A leucine on one helix of aspartate carbamoyltransferase from Pseudomonadota sits in the middle of the site explored here, with several nanobody side chains gathered around it. Polar residues flank it, and the target's N-terminal tail runs nearby. Every structure and every effect on binding below comes from computation, not measurement.

The target sequence: MSQTTHVFERTPDGGVQKVVLKDGADPAQLRLVRQHLQDIGDQFAKGDFSGPETIHGHDMPGLEALRQAKPGEMSVKYADLQNGAQLQFIASRPELIHALHSWIGAQLGDHGKDAVEGHSAHHHSMH

The starting nanobody: QVQLQESGGGLVQAGGSLRLSCAASGNIFGTAFMGWYRQAPGKEREFVAAILISGRTAYADSVKGRFTISRDNAKNTVYLQMNSLKPEDTAVYYCASDLGQYWGQGTQVTVSS

Residues are numbered sequentially along each chain, not by an antibody scheme. Each design carries one mutation and is compared with the template, the best design up to that point.

Problem: The nanobody's Ala50, in CDR2, only grazes that leucine, the target's Leu32. What does A50F do?

Solution: The design ranks far worse, and no reliable binding pose emerges. A phenyl ring probably needs more room than this spot offers.

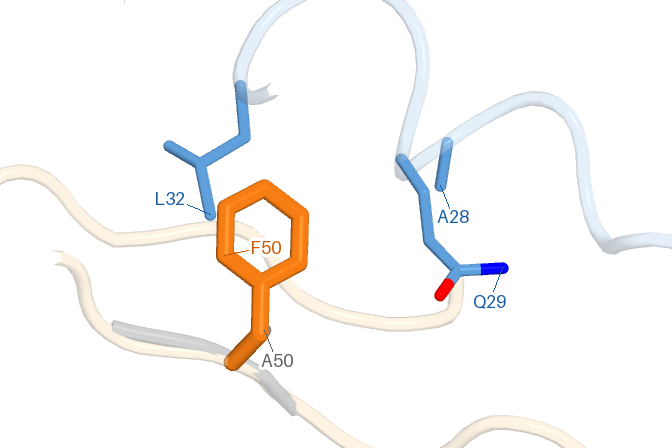
A50F overlaid on the template's pose near target Ala28, Gln29 and Leu32, with the old side chain gray, the new one orange and target residues blue. Only one of the repeated predictions is pictured each time, with dashes for its possible hydrogen bonds; some don't hold up in repeat predictions, and the text doesn't count them.

Problem: Ala58, also in CDR2, rests against the target's Leu32. How does A58E fare?

Solution: It comes out behind in the prediction, with an uncertain pose. The target's Arg31 is close, but any attraction may be outweighed by pressing a longer, charged side chain against a leucine.

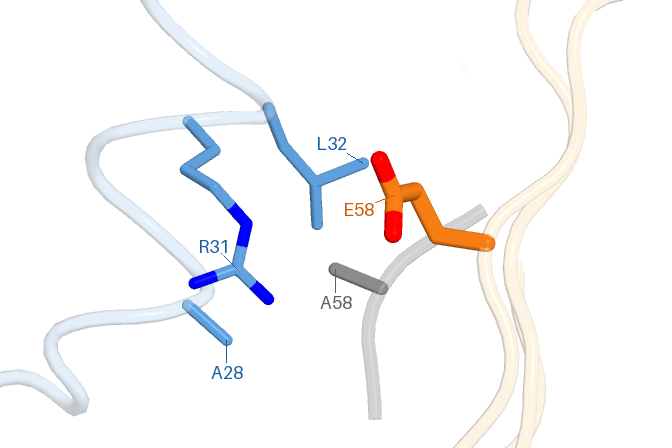
A58E with target Ala28, Arg31 and Leu32.

Problem: Phe33 in CDR1 covers the target's Leu32, Val33 and His36. What happens with F33E?

Solution: Predicted affinity falls sharply, and the nanobody cannot be placed with confidence. The ring likely shields this largely nonpolar patch from water, a job for which a carboxylate is poorly suited.

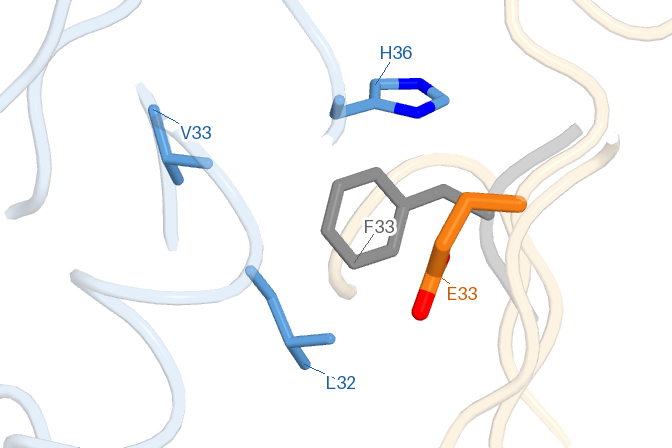
F33E with target Leu32, Val33 and His36.

Problem: Leu52 in CDR2 lies against the target's Leu32, Gln35 and His36. Does L52F help or hurt?

Solution: It is expected to hurt, and the model settles on no dependable pose. Both residues are hydrophobic, so the likelier trouble is fitting a larger, rigid ring against the helix.

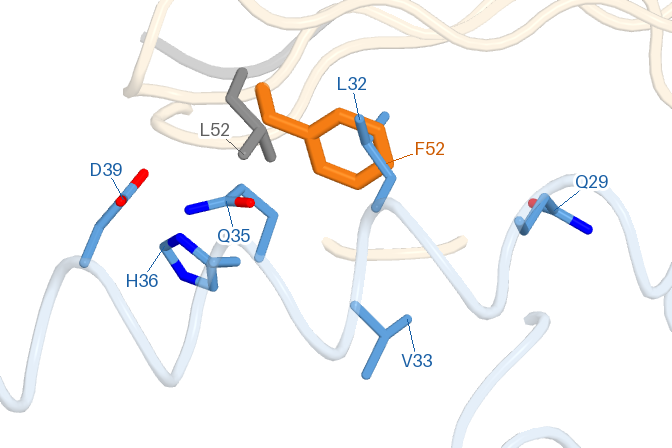
L52F overlaid on the template's pose, with target Gln29, Leu32, Val33, Gln35, His36 and Asp39.

Problem: Gln101 in CDR3 hydrogen-bonds to the backbone of the target's Asp110 and His111. What is the effect of Q101E?

Solution: The design scores below the template, and its placement is unclear. Glutamate keeps the shape but cannot donate a hydrogen bond to a backbone carbonyl. Its charge may also be unwelcome near the target's Asp110 and Asp114.

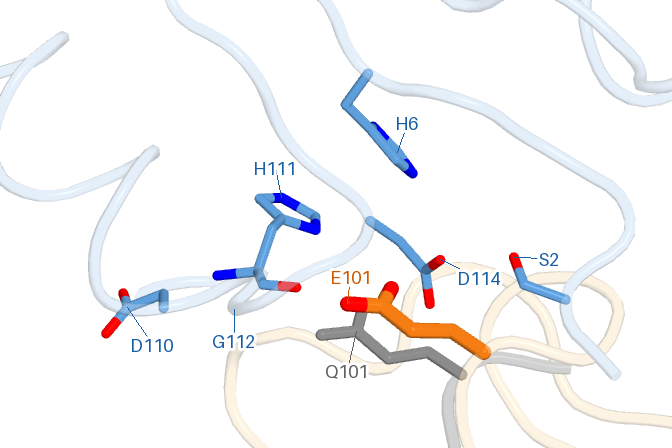
Q101E with target Ser2, His6, Asp110, His111, Gly112 and Asp114.

Problem: Arg56 in CDR2 touches the target's Gln35 and forms a salt bridge with its Asp39. Where does R56T rank?

Solution: It ranks better and becomes the template. Thr56 gives up the salt bridge and sits against Leu32, while the nanobody's Leu99 picks up the target's Val33. An exposed salt bridge often contributes little, and nonpolar contact with the helix may be worth more here.

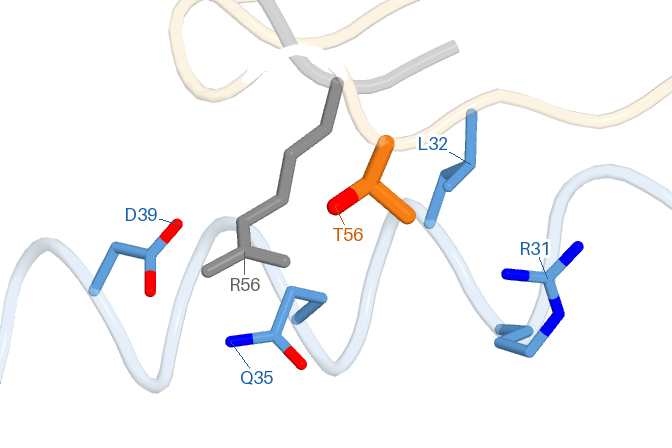
R56T with target Arg31, Leu32, Gln35 and Asp39.

Problem: In this template, Gly100 in CDR3 just brushes the target's Met1 and Ser2. What does G100S bring?

Solution: The prediction hardly moves, so the template stays. Ser100 meets the target's Ser2 and Gln3, and the nanobody's Gln101 reaches Asp114. A small side chain seems to fit, but its contacts earn no clear advantage.

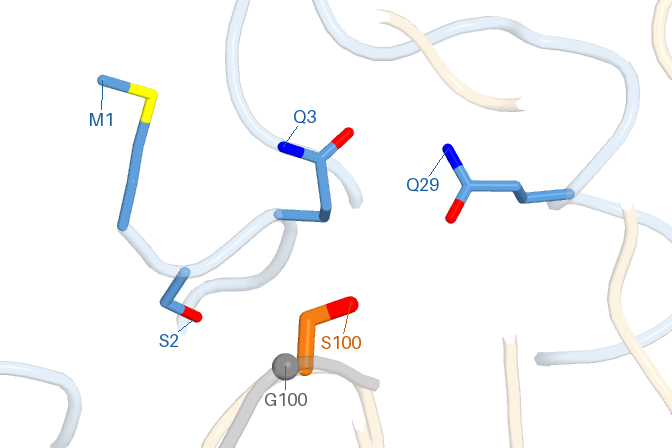
G100S with target Met1, Ser2, Gln3 and Gln29.

Problem: The nanobody's Leu52 still spans the target's Leu32, Gln35 and His36. How does L52T compare?

Solution: It scores about level and is not kept. Thr52 retains only Leu32, and Leu99 loses the target's Thr4 and Val33. Meanwhile, the nanobody's Ser54 gains a hydrogen bond to Asp39, Thr56 shifts from Leu32 to Gln35, and Ala58 reaches Arg31. These changes plausibly cancel, suggesting that position 52 accepts shrinking more readily than growing.

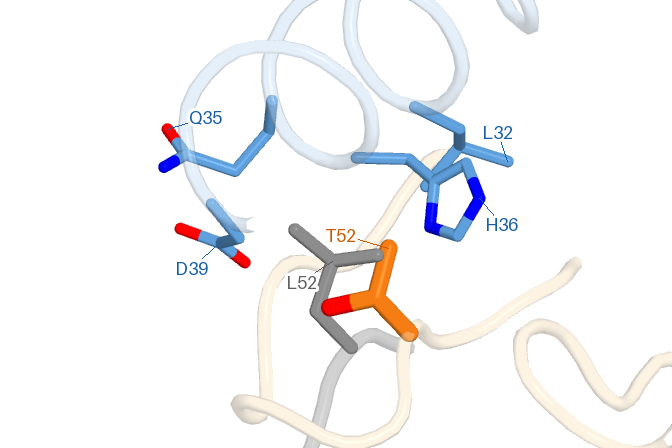
L52T with target Leu32, Gln35, His36 and Asp39.

Problem: Leu99 in CDR3 makes a backbone-to-backbone hydrogen bond with the target's Gln3 and nestles against Thr4 and Val33. What follows from L99N?

Solution: The mutation is expected to reduce affinity greatly, and no convincing pose remains. Asparagine branches where leucine does, but is shorter and polar, so it probably cannot reproduce the fit between tail and helix.

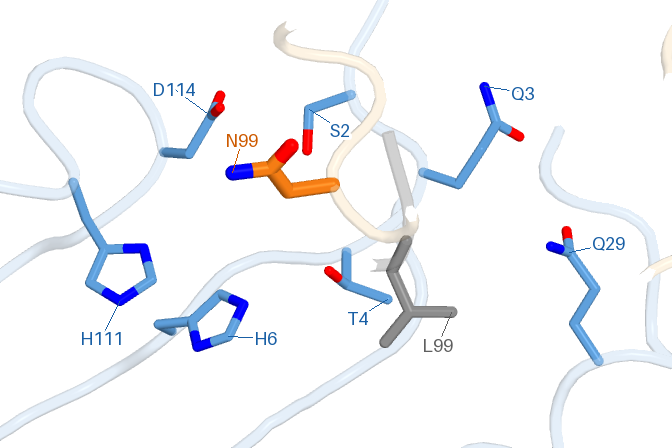
L99N with target Ser2, Gln3, Thr4, His6, Gln29, His111 and Asp114.

Problem: Ile51 in CDR2 makes only glancing contact with the target's Leu32. What about I51Y?

Solution: It comes out far behind in the prediction, without a trustworthy pose. Target contacts do not explain this. The position usually faces into the nanobody's own fold, so tyrosine may distort the support for CDR2.

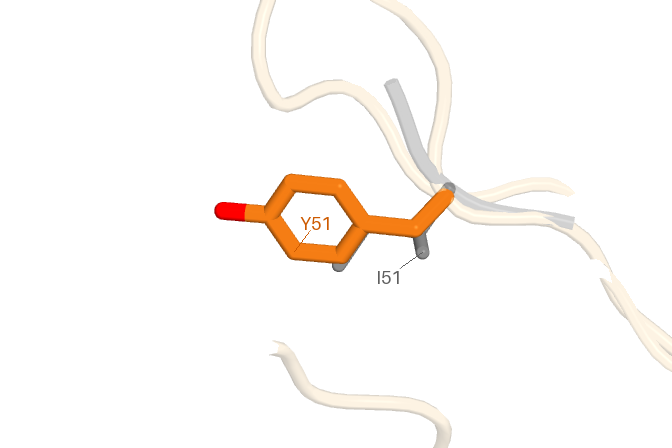
I51Y overlaid on the template's pose, with no target residue close enough to draw.

Problem: Gly100 sits lightly beside the target's Met1 and Ser2. How does the nanobody respond to G100V?

Solution: The design ranks worse. Val100 contacts Gln3, and neighboring Leu99 trades its backbone bond with Gln3 for one to Thr4, its packing moving from Thr4 to the target's His6 and His36. Valine, bulkier than serine, seems to disturb how CDR3 lines up with the tail.

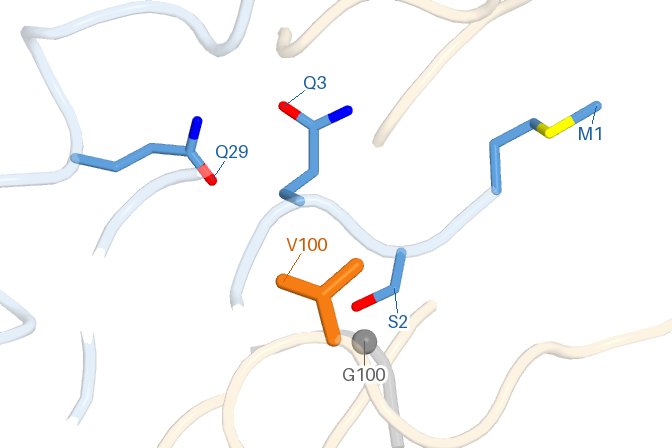
G100V with target Met1, Ser2, Gln3 and Gln29.

Problem: Leu99 links to the backbone of the target's Gln3 and touches Thr4 and Val33. What does L99T change?

Solution: It scores far below the template, and the binding mode is unresolved. Threonine is shorter, more polar and branched next to the backbone, any of which could spoil leucine's fit.

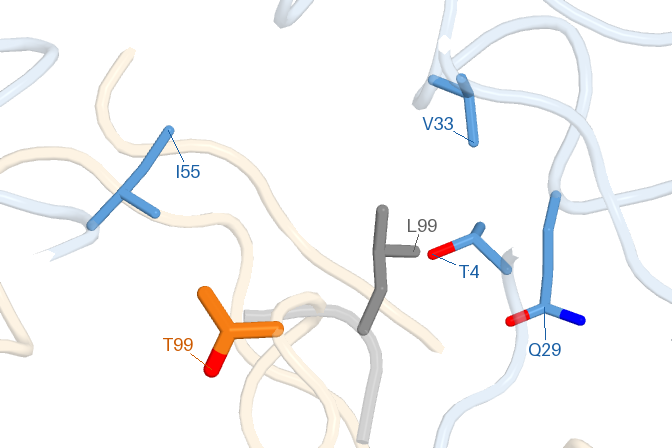
L99T overlaid on the template's pose, with target Thr4, Gln29, Val33 and Ile55.

Problem: Gly100 has only a faint touch on the target's Met1 and Ser2. How does G100K do?

Solution: It is expected to hurt badly, and the model finds no firm placement. Taken with serine and valine, lysine suggests that the penalty here grows with size, though its charge may contribute.

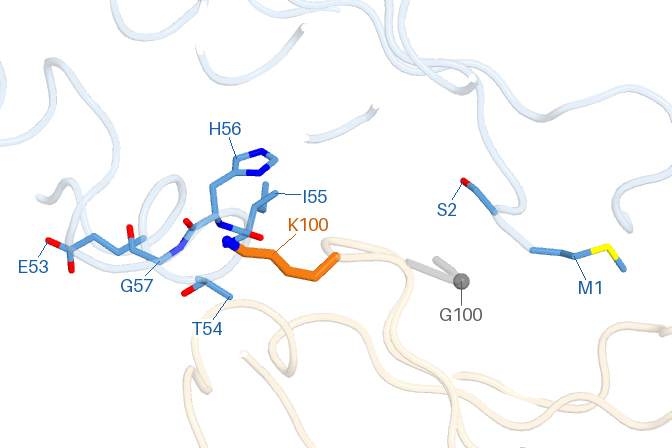
G100K overlaid on the template's pose, with target Met1, Ser2, Glu53, Thr54, Ile55, His56 and Gly57.

Problem: The nanobody's Ala58 leans its methyl group on the target's Leu32. What is the result of A58G?

Solution: The two designs rank about equally, and the template is unchanged. Gly58 only skims Ala28, Arg31 and Leu32. The nanobody's Leu99 switches its backbone bond from Gln3 to Thr4 and swaps Val33 for Val19, while Trp103 gains Gln3. The methyl seems dispensable in this setting, or the rearrangement offsets its loss.

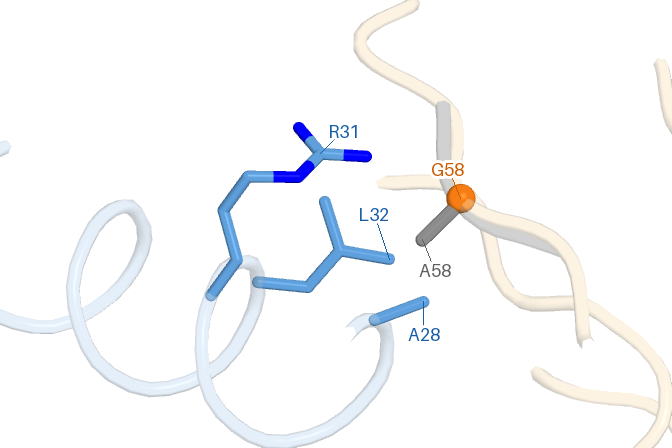
A58G with target Ala28, Arg31 and Leu32.

Problem: Phe29 in CDR1 lies against the target's Thr54 in the current template. Which way does F29S go?

Solution: It comes out ahead in the prediction and becomes the template, joining R56T. Ser29 touches the target's His56. The nanobody's Ile53 gains Pro52, Arg45 gains Met1 and Ser54 hydrogen-bonds to Asp39, although Leu99 loses Val33. Removing the ring may let the nanobody settle more comfortably against this target loop.

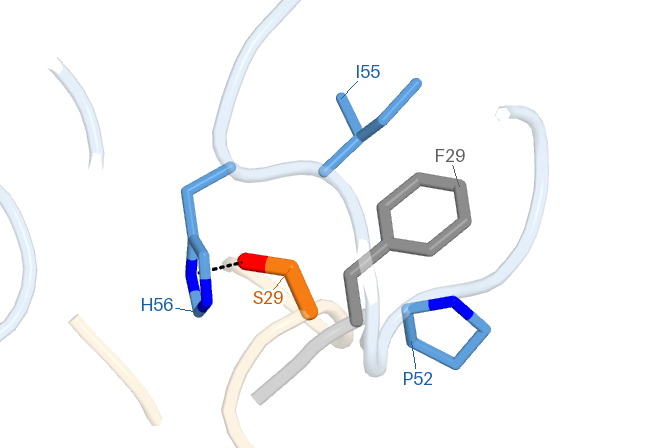
F29S with the previous nanobody overlaid on the new pose, beside target Pro52, Ile55 and His56.

Problem: Next door, Gly30 in CDR1 has no lasting contact with the target. What comes of G30R?

Solution: Expected affinity is essentially unchanged, and the mutation is left out. Arg30 both packs against and hydrogen-bonds to the target's His111. Immobilizing a long, flexible side chain may cost about as much as those contacts return.

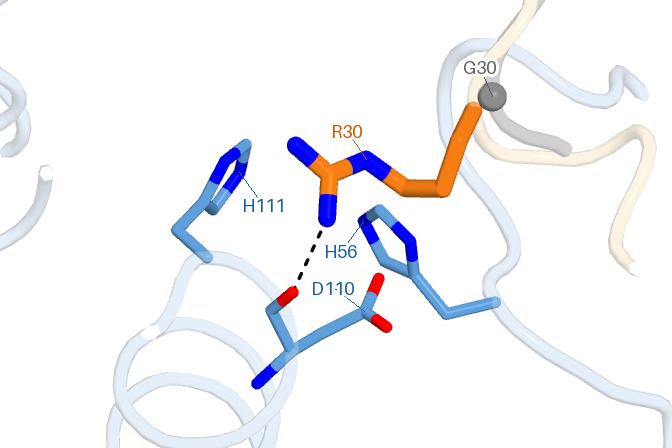
G30R with target His56, Asp110 and His111.

Problem: With Ser29 in place, the nanobody's Ala58 touches both Arg31 and Leu32 of the target. How does A58G fare in this background?

Solution: This time it scores below the template. Gly58 again only skims the helix, and the nanobody loses Ser54's bond to Asp39, Thr56's contact with Gln35 and Leu99's packing on Gln3. The methyl may matter more in this pose, a reminder that a mutation's effect depends on its background.

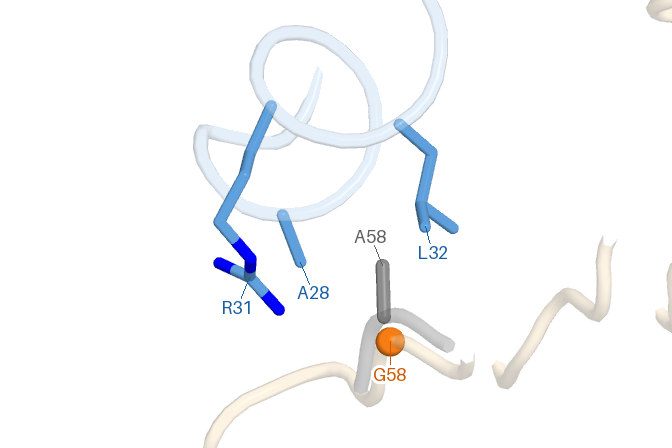
A58G in the Ser29 background, with target Ala28, Arg31 and Leu32.

Problem: Leu99 now both packs against the target's Gln3 and bonds to its backbone. What does the isomer swap L99I do?

Solution: It ranks far worse. Ile99 contacts Thr4 and Val33 instead, and the Gln3 bond disappears. The nanobody's Tyr37 gains packing on Gln29 and Trp103 bonds to Met1's backbone, but Ser54 loses Asp39 and Ala58 loses Arg31. Since asparagine and threonine also fall far behind, the position appears to need leucine's shape as well as its hydrophobicity.

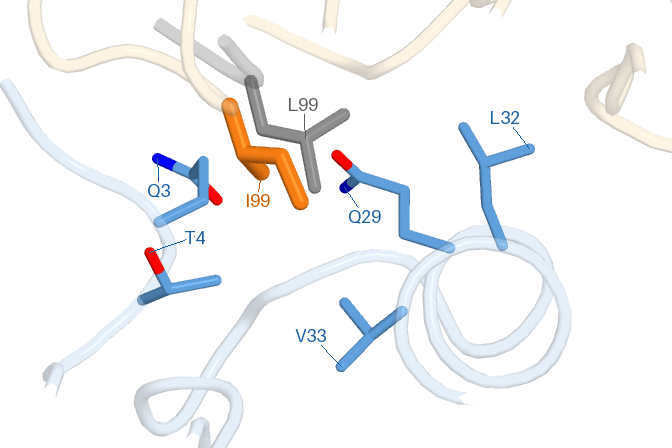
L99I with target Gln3, Thr4, Gln29, Leu32 and Val33.

Problem: The nanobody's Thr56 now rests on the target's Leu32 and Gln35. How does T56L compare?

Solution: The prediction is a near tie, so threonine stays. Leu56 keeps both contacts and adds Arg31, while Ser54 loses its bond to Asp39, perhaps an even trade. Either uncharged residue seems able to cover this part of the helix.

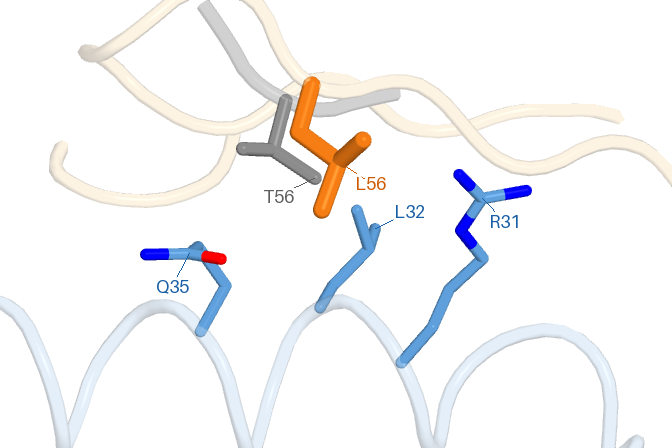
T56L with target Arg31, Leu32 and Gln35.

The best design overall carries R56T and F29S. It ranks far better than the starting nanobody, and its predicted interface is moderately confident.

Its sequence: QVQLQESGGGLVQAGGSLRLSCAASGNISGTAFMGWYRQAPGKEREFVAAILISGTTAYADSVKGRFTISRDNAKNTVYLQMNSLKPEDTAVYYCASDLGQYWGQGTQVTVSS

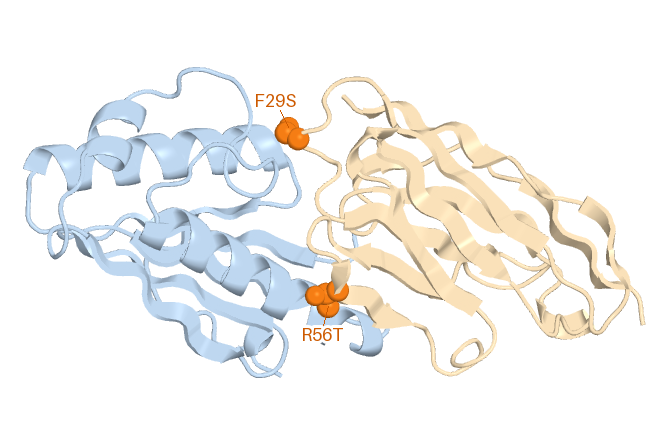
The final complex, with the target pale blue, the nanobody pale orange and the side chains changed by F29S and R56T as orange spheres.

The predictions favor a close, mostly nonpolar cover over the target's Leu32 and its helix neighbors. On the nanobody, that means an aromatic Phe33, leucine or the smaller threonine at 52, an uncharged threonine or leucine at 56, and alanine at 58. The nanobody's Tyr37 and Phe47, both untested, meet the helix around Gln29, while Ser54 and the Thr57 backbone add hydrogen bonds to the target's Asp39 and Arg31.

At the target's tail, the predictions favor Leu99, with its backbone bond to Gln3, followed by glycine or serine at 100. The nanobody's Arg45 and Trp103 flank the target's Met1. Beside the target loop bearing His56, a small serine is preferred to phenylalanine at nanobody position 29.

The changes to avoid, by the same predictions, are aromatic bulk at 50, 51 or 52, glutamate at 33, 58 or 101, larger side chains at 100, and even a close substitute for Leu99. Extra polar contacts are no guarantee of a predicted gain: Arg30's hydrogen bond brings none, and the design ranks better with threonine at 56 than with a salt-bridging arginine.